The target was the transcriptional regulator WhiB4 from Mycobacterium tuberculosis.

Target sequence: MSGTRPAARRTNLTAAQNVVRSVDAEERIAWVSKALCRTTDPDELFVRGAAQRKAAVICRHCPVMQECAADALDNKVEFGVWGGMTERQRRALLKQHPEVVSWSDYLEKRKRRTGTAG

Starting antibody Fv: VH: QVQLQQSGPRLVRPSQTLSLTCAISGDSVSKPANAWSWIRQSPSRGLEWLGRTYYYSKWQNDYAVSVKSRITVNPDTSRNQFTLQLNSVTPEDTALYYCARGRGLHPPWYTRFDYWGQGTLVTVSS VL: QSALTQPASVSGSPGQSITISCTGTSSDVGKGDFVSWYQQHPDKAPKVLLYEVSRRPSGVSSRFSGSKSGNTASLTISGLQAEDQADYHCSSLDSKALVVFGGGTKLTVL

This is the structural model for those sequences.
Amino acid sequence: MSGTRPAARRTNLTAAQNVVRSVDAEERIAWVSKALCRTTDPDELFVRGAAQRKAAVICRHCPVMQECAADALDNKVEFGVWGGMTERQRRALLKQHPEVVSWSDYLEKRKRRTGTAG
Amino acid sequence: QVQLQQSGPRLVRPSQTLSLTCAISGDSVSKPANAWSWIRQSPSRGLEWLGRTYYYSKWQNDYAVSVKSRITVNPDTSRNQFTLQLNSVTPEDTALYYCARGRGLHPPWYTRFDYWGQGTLVTVSS
Amino acid sequence: QSALTQPASVSGSPGQSITISCTGTSSDVGKGDFVSWYQQHPDKAPKVLLYEVSRRPSGVSSRFSGSKSGNTASLTISGLQAEDQADYHCSSLDSKALVVFGGGTKLTVL
């Protein structure tokens, strides 16, 4: 079992009392350094509204899109485009799958079943 | 244009709290693309990063190990500024203090400081 | 002691190329590509020259370039000019995204 980035320790009572798995800082630095959007002005990823779909193109073909998406979902990030997903897409996904404890694990399992990287 | 304007006292007595403020114009303290850091400079230690505050899902703080037990960095969204409080100061805390904007693509990986305040020389002396 | 090691001083003549090294550990410089370089003239705040090892912000001369090998990053200034005389600082993020600075290098243009 691994924990999320430590802000606080708590009993795992949500998601049927399961322990939350998280990616530690050393694993995150490895994938963050590979992000395709590193050549982009950070402000372009925090545009508002409908412009977010255009901004999400920046993430197209990013080799760490899944890791970025999982991190944003696991941290319930409200703002910006992350992992090719708009704010609305992330909210919908979280609402649709309240049972998911680790989006990193969930997305990895889906990748294995589809046989795709993405 | 982004500007950072510092204010606060320049003389602090040992054991007291050093408090500084950095007012931001041309940007928002709450924008997730940015972190807001305090960095100090002295002849003996050079540049030393002290800590930052940033918004990623909620307000977050990261502090240098050397000062972690004494430091607080807080945002003030209503005034668009952020503050440094460094408790229990000693003469070793005498330095030129800067606030700076950190930029990066993914919190907390803010990879550069692109705007700096004007600097405040703080002397800790009896 | 600084977390990152830089030479205390470097000198060169106008038109030359010079290189300033920045040596850290496998937990910082060697861990990721998050090295930055700052130029600081007397009585001024530092100014970012490079970030993420080799990326230049808009408005920074292409005479400034950066590289990294193992635990050592390098800043190269080509076509040295008198206004390049300044202090140069490297920084890196460590594996926990905390910031560490080098001790600084004074560049003298002869």
């Amino acid at each position: 079992m691994s924990g999320t980035r430590p802000a606080a320790r708590r009993t795992n009572l949500t998601a049927a009392q399961n322990v939350v798995r998280s990616v530690d800082a050393e694993e995150r630095i490895a994938w963050v350094s590979k992000a395709l959007c590193r050549t982009t002005d950070p402000d372009e990823l925090f545009v508002r509204g409908a412009a977010q779909r255009k901004a999400a193109v920046i993430c197209r073909h990013c080799p760490v899109m899944q890791e970025c998406a999982a991190d944003a979902l696991d941290n319930k990030v409200e703002f910006g485009v992350w992992g090719g997903m708009t704010e609305r897409q992330r909210r919908a996904l979280l609402k649709q799958h309240p049972e998911v404890v680790s989006w990193s694990d969930y997305l990895e399992k889906r990748k294995r079943r589809t046989g795709t990287a993405g | 244009q982004v500007q950072l304007q510092q204010s606060g006292p320049r003389l602090v007595r040992p054991s007291q709290t050093l408090s500084l403020t950095c007012a931001i114009s041309g940007d928002s303290v709450s924008k997730p693309a940015n972190a807001w850091s305090w960095i100090r400079q002295s002849p003996s230690r050079g540049l030393e990063w002290l800590g930052r505050t940033y918004y990623y899902s909620k307000w977050q703080n990261d502090y240098a190990v050397s000062v972690k037990s004494r430091i607080t960095v807080n945002p003030d969204t209503s005034r668009n500024q952020f503050t440094l409080q460094l408790n229990s100061v000693t003469p070793e805390d005498t330095a030129l203090y800067y606030c700076a904007r950190g930029r990066g693509l993914h919190p907390p990986w803010y990879t550069r400081f692109d705007y700096w305040g004007q600097g405040t020389l703080v002397t800790v002396s009896s | 002691q600084s977390a990152l090691t830089q030479p205390a001083s470097v000198s060169g003549s106008p038109g030359q190329s010079i290189t300033i090294s920045c040596t850290g550990t496998s937990s910082d410089v060697g861990k990721g590509d998050f090295v930055s370089w700052y130029q600081q003239h007397p009585d001024k705040a530092p100014k970012v020259l490079l970030y993420e090892v080799s990326r230049r912000p808009s408005g920074v001369s292409s005479r400034f370039s950066g590289s990294k090998s193992g635990n050592t990053a390098s800043l190269t200034i080509s076509g040295l000019q008198a206004e390049d005389q300044a202090d140069y600082h490297c920084s890196s993020l460590d594996s926990k995204a905390l910031v560490v600075f080098g001790g600084g290098t004074k560049l003298t243009v002869l």

All structures and outcomes described here were computed from predicted complexes and their interfaces, not measured.

## Variant 1

The first variant carried tyrosine in place of L:Lys31, which lay against Ile29 and formed a salt bridge with Glu26. (H: and L: mark the sequentially numbered heavy and light chains; target residues have no prefix.) It scored below the starting design, which remained the reference. No reliable pose emerged, so the cause was uncertain.

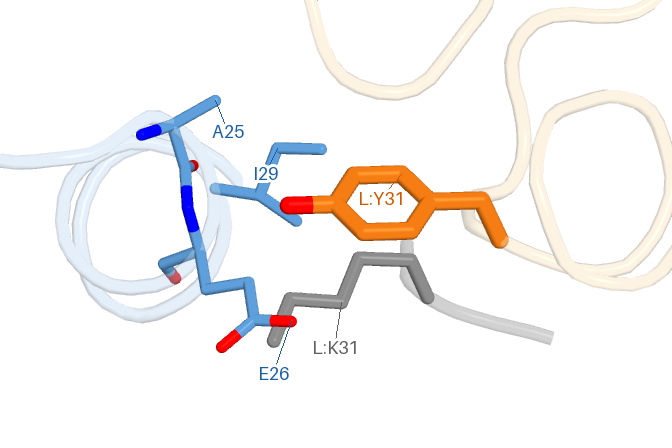
Tyrosine (orange) in place of L:Lys31 (gray), with target residues Ala25, Glu26 and Ile29 (blue). Dashes in these pictures mark polar contacts in a single prediction; the text counts only contacts that most of the models share.

## Variant 2

This variant combined methionine in place of H:Tyr56, histidine in place of H:Arg103 and leucine in place of L:Phe34. The tyrosine had hydrogen-bonded to Asp71, the arginine had paired with Asp41 and Asp43, and the phenylalanine had covered Ile29 and Val32. Computed binding went down. The antibody could not be placed with confidence, although a mostly neutral histidine would be expected to weaken both salt bridges.

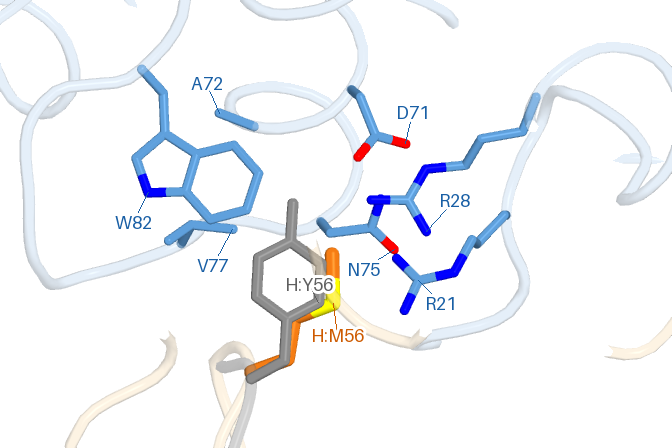
Methionine in place of H:Tyr56, near Asp71, Asn75, Val77 and Trp82.

## Variant 3

Lysine was tested in place of H:Pro108, which rested against Arg5. The ranking hardly moved. The pose shifted and the lysine lay near Arg28, where repulsion may have offset contacts gained elsewhere.

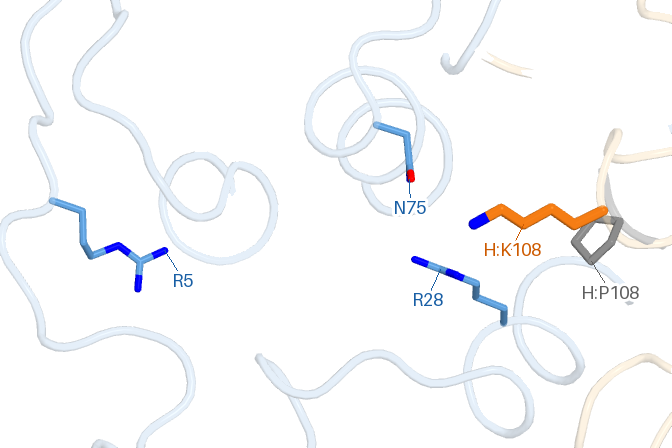
Lysine in place of H:Pro108, with Arg5, Arg28 and Asn75.

## Variant 4

Next came glycine in place of H:Ala33, phenylalanine in place of H:Leu105 and lysine in place of L:Ser95. The alanine had touched Phe46, the CDR-H3 leucine had met Cys37, Arg38, Pro42 and Leu45, and the serine had only grazed the helix around Glu26. Computed binding rose sharply, and this variant became the reference.

In a shifted pose, H:Phe105 nestled against Leu45, Phe46 and Trp82, L:Lys95 reached Glu26, and H:Gly33 made little contact. L:Lys31 lost its salt bridge. The aromatic ring plausibly suited this hydrophobic patch, but no substitution was tested alone.

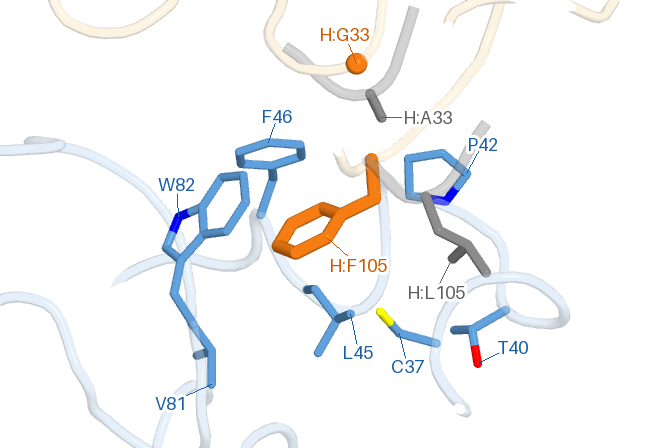
Phenylalanine in place of H:Leu105 and glycine in place of H:Ala33, near Leu45, Phe46 and Trp82.

## Variant 5

Alanine in place of H:Gly33 was combined with alanine in place of H:Pro107, which lay on Trp82, and asparagine in place of L:Lys31, which touched Glu26. The variant scored level with the reference. H:Ala33 regained Phe46, L:Asn31 merely brushed Ile29, and H:Ala107 lost Trp82 but kept the backbone hydrogen bond to Arg28. Gains and losses may have cancelled.

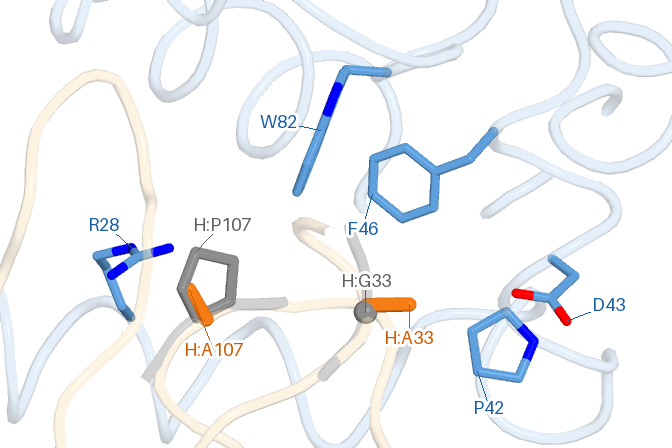
Alanine in place of both H:Pro107 and H:Gly33, with Arg28, Phe46 and Trp82.

## Variant 6

Serine stood in place of H:Asn61, which scarcely reached Arg21. Computed binding was essentially unchanged. The serine found no lasting partner, consistent with a peripheral position.

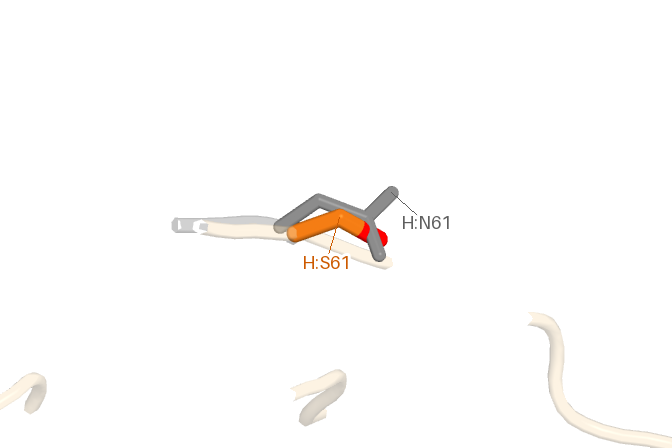
Serine in place of H:Asn61, with no target residue close enough to show.

## Variant 7

Tyrosine was introduced in place of H:Trp109, a CDR-H3 residue lying across Arg28, Ile29 and Val32. The calculation disfavored it. Tyrosine kept those contacts and added hydrogen bonds to the backbone of Ala25 and Ile29, but H:Phe105 left Leu45, Phe46 and Trp82 for Val32 and Arg38. That displacement probably outweighed the new bonds.

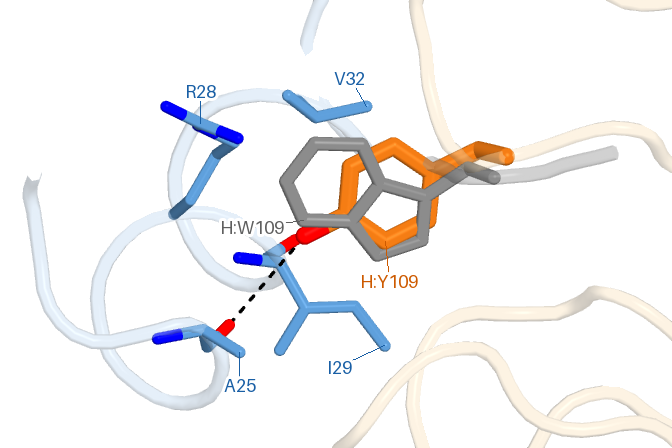
Tyrosine in place of H:Trp109, beside Ala25, Arg28, Ile29 and Val32.

## Variant 8

This variant had aspartate in place of L:Glu52, a salt-bridge partner of Arg38. It ranked about equal to the reference. The shorter side chain retained the bridge, suggesting that charge mattered more than length.

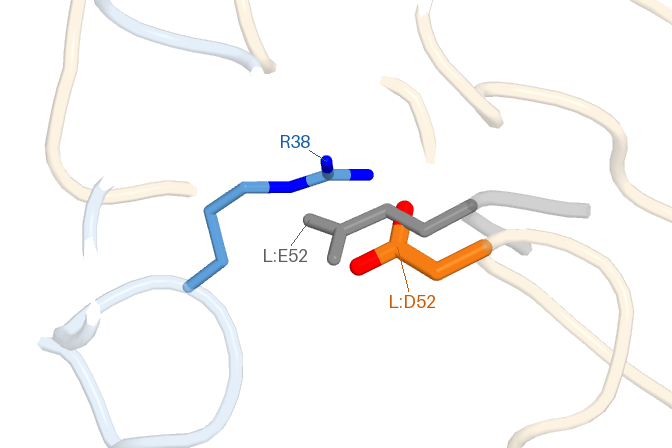
Aspartate in place of L:Glu52, beside Arg38.

## Variant 9

Serine in place of H:Lys58 and methionine in place of L:Lys96 accompanied leucine in place of H:Phe105. Of the old residues, only the phenylalanine, on its hydrophobic patch, had made substantial contact. The variant scored far below the reference. H:Leu105 touched Cys37, Pro42 and Leu45 but neither Phe46 nor Trp82, while the other two positions stayed marginal. Lost aromatic packing was the likeliest cause, though it was not isolated.

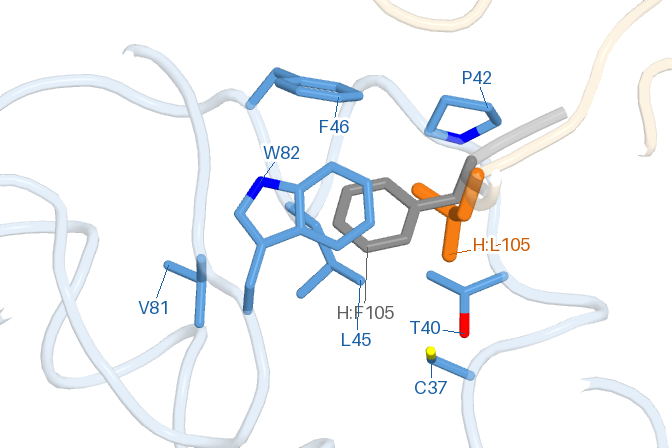
Leucine in place of H:Phe105, among Cys37, Pro42, Leu45, Phe46 and Trp82.

## Variant 10

The substitutions were leucine in place of H:Tyr56, tryptophan in place of H:Phe105 and glutamine in place of L:Phe34. Both heavy-chain rings had leaned on Trp82, and the light-chain ring on Ile29 and Val32. Computed binding fell steeply.

H:Leu56 retained only Val77, losing the hydrogen bond to Asp71, and L:Gln34 hardly engaged the target. H:Trp105 spread to Val32, Ala35 and Cys68 but lost Phe46. Its broader reach apparently could not make up for the lost packing, although its own effect remained unresolved.

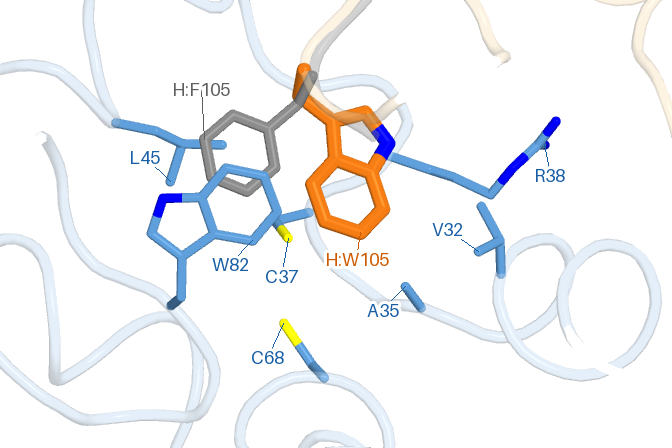
Tryptophan in place of H:Phe105, among Val32, Ala35, Leu45, Cys68 and Trp82.

## Variant 11

This variant carried glutamate in place of H:Ser57, serine in place of L:Arg55 and methionine in place of L:Ala97. The old residues had, respectively, hydrogen-bonded to the Asn75 backbone, touched Thr39, and skimmed Ala25 and Ile29. It ranked slightly higher and became the reference.

L:Met97 settled on Ile29, L:Ser55 kept Thr39, and L:Tyr51 gained a hydrogen bond to the Thr39 backbone. H:Glu57 made little contact, and H:Tyr56 lost its bond to Asp71, so the modest gain may have come from the light chain.

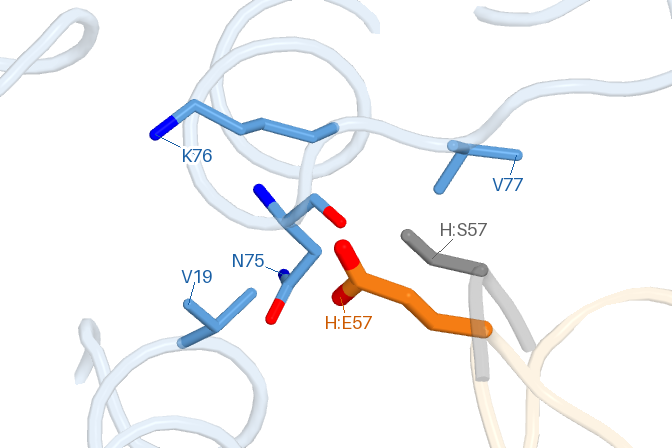
Glutamate in place of H:Ser57, near Asn75, Lys76 and Val77.

## Variant 12

Leucine in place of H:Pro32, which touched Phe46, was joined by glutamate in place of H:Pro108 and isoleucine in place of H:Arg112, both at the fringe of the interface. Computed binding held steady. The leucine kept Phe46 and the glutamate formed a salt bridge with Arg28. However, the pose shifted and H:Pro107 and H:Trp109 lost their hold on that arginine, perhaps cancelling the benefit.

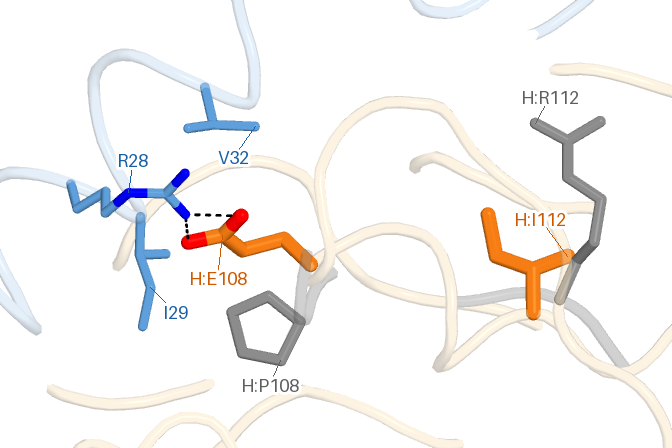
Glutamate in place of H:Pro108 and isoleucine in place of H:Arg112, with Arg28, Ile29 and Val32 and the old binder overlaid on the new pose.

## Variant 13

The next combination was glutamine in place of H:Glu57, isoleucine in place of H:His106 and phenylalanine in place of L:Met97. The glutamate had grazed Asn75, the histidine had sat against Trp31, Val32 and Trp82, and the methionine against Ile29. Together the substitutions were predicted to diminish binding. All three new residues kept those partners and added interactions, so the local contacts did not explain the decline.

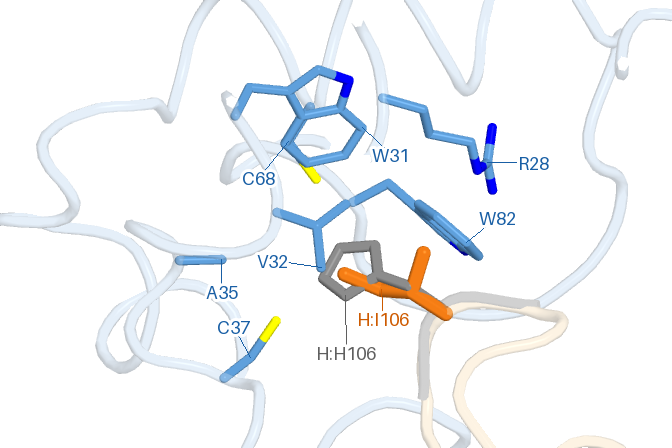
Isoleucine in place of H:His106, among Trp31, Val32, Cys37 and Trp82.

## Variant 14

Serine returned in place of H:Glu57, which lay loosely beside Asn75 and Lys76. The calculation showed no clear preference, and glutamate was retained. Serine hydrogen-bonded to the backbone of both residues; the even result suggested that glutamate had contributed little to variant 11.

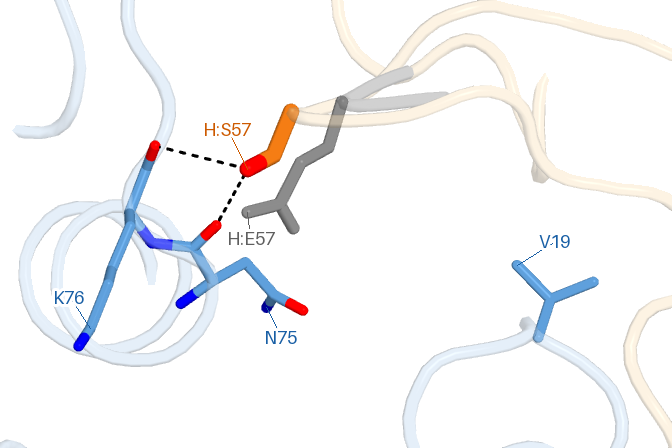
Serine in place of H:Glu57, near Val19, Asn75 and Lys76.

## Variant 15

Threonine was tested in place of H:Trp109, which still covered Arg28, Ile29 and Val32. The calculation favored this variant, making it the reference. Threonine only brushed Val32, but L:Asp33 gained a backbone hydrogen bond to Ser33, and H:Phe105 exchanged Cys37 for Pro42. The small residue may have let neighboring loops settle without dislodging H:Phe105 as tyrosine had.

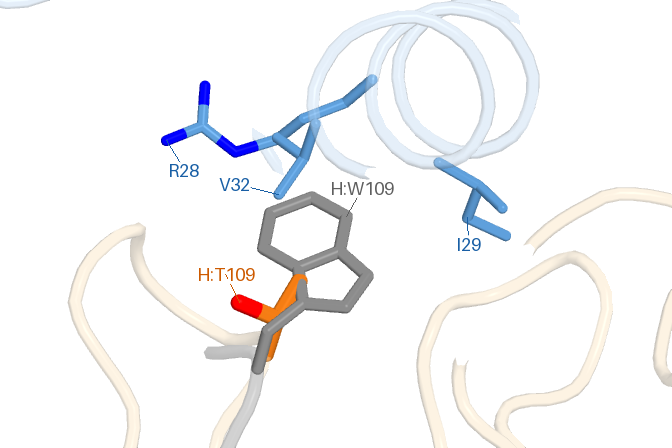
Threonine in place of H:Trp109, beside Arg28, Ile29 and Val32.

## Final design and target preferences

Variant 15 was the best overall and ranked far above the starting design. It carried the new residues H:Gly33, H:Glu57, H:Phe105, H:Thr109, L:Ser55, L:Lys95 and L:Met97, and its interface was predicted with confidence.

Final sequence: VH: QVQLQQSGPRLVRPSQTLSLTCAISGDSVSKPGNAWSWIRQSPSRGLEWLGRTYYYEKWQNDYAVSVKSRITVNPDTSRNQFTLQLNSVTPEDTALYYCARGRGFHPPTYTRFDYWGQGTLVTVSS VL: QSALTQPASVSGSPGQSITISCTGTSSDVGKGDFVSWYQQHPDKAPKVLLYEVSSRPSGVSSRFSGSKSGNTASLTISGLQAEDQADYHCSSLDKKMLVVFGGGTKLTVL

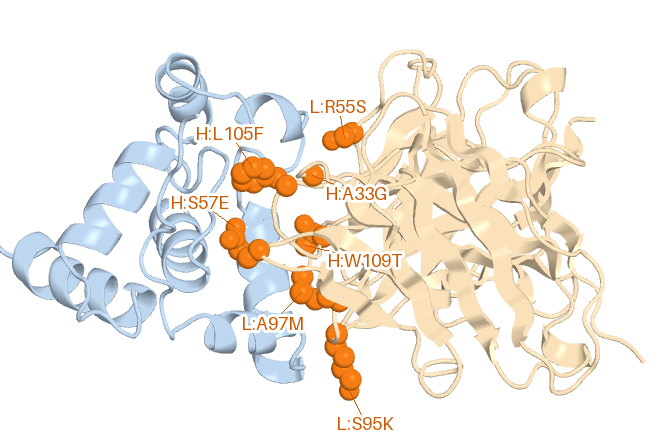
The final complex, with the target pale blue, the binder pale orange and the substituted side chains as orange spheres.

The predictions favored an aromatic core around Trp82, with phenylalanine at H:105 reaching Leu45 and Phe46, tyrosine at H:56 and histidine at H:106. Nonpolar side chains at L:34 and L:97 covered Ile29. Complementary charges flanked this core: basic H:Lys31 and H:Arg103 faced the Asp41 and Asp43 patch, and either acidic residue at L:52 paired with Arg38. Most of these preferences were inferred from contacts or combined substitutions.

Single substitutions showed that H:109 preferred threonine to either aromatic residue examined, whereas H:57 and H:61 tolerated serine. Variants that removed the core rings or drew H:Phe105 off its patch were disfavored, even when they added contacts elsewhere.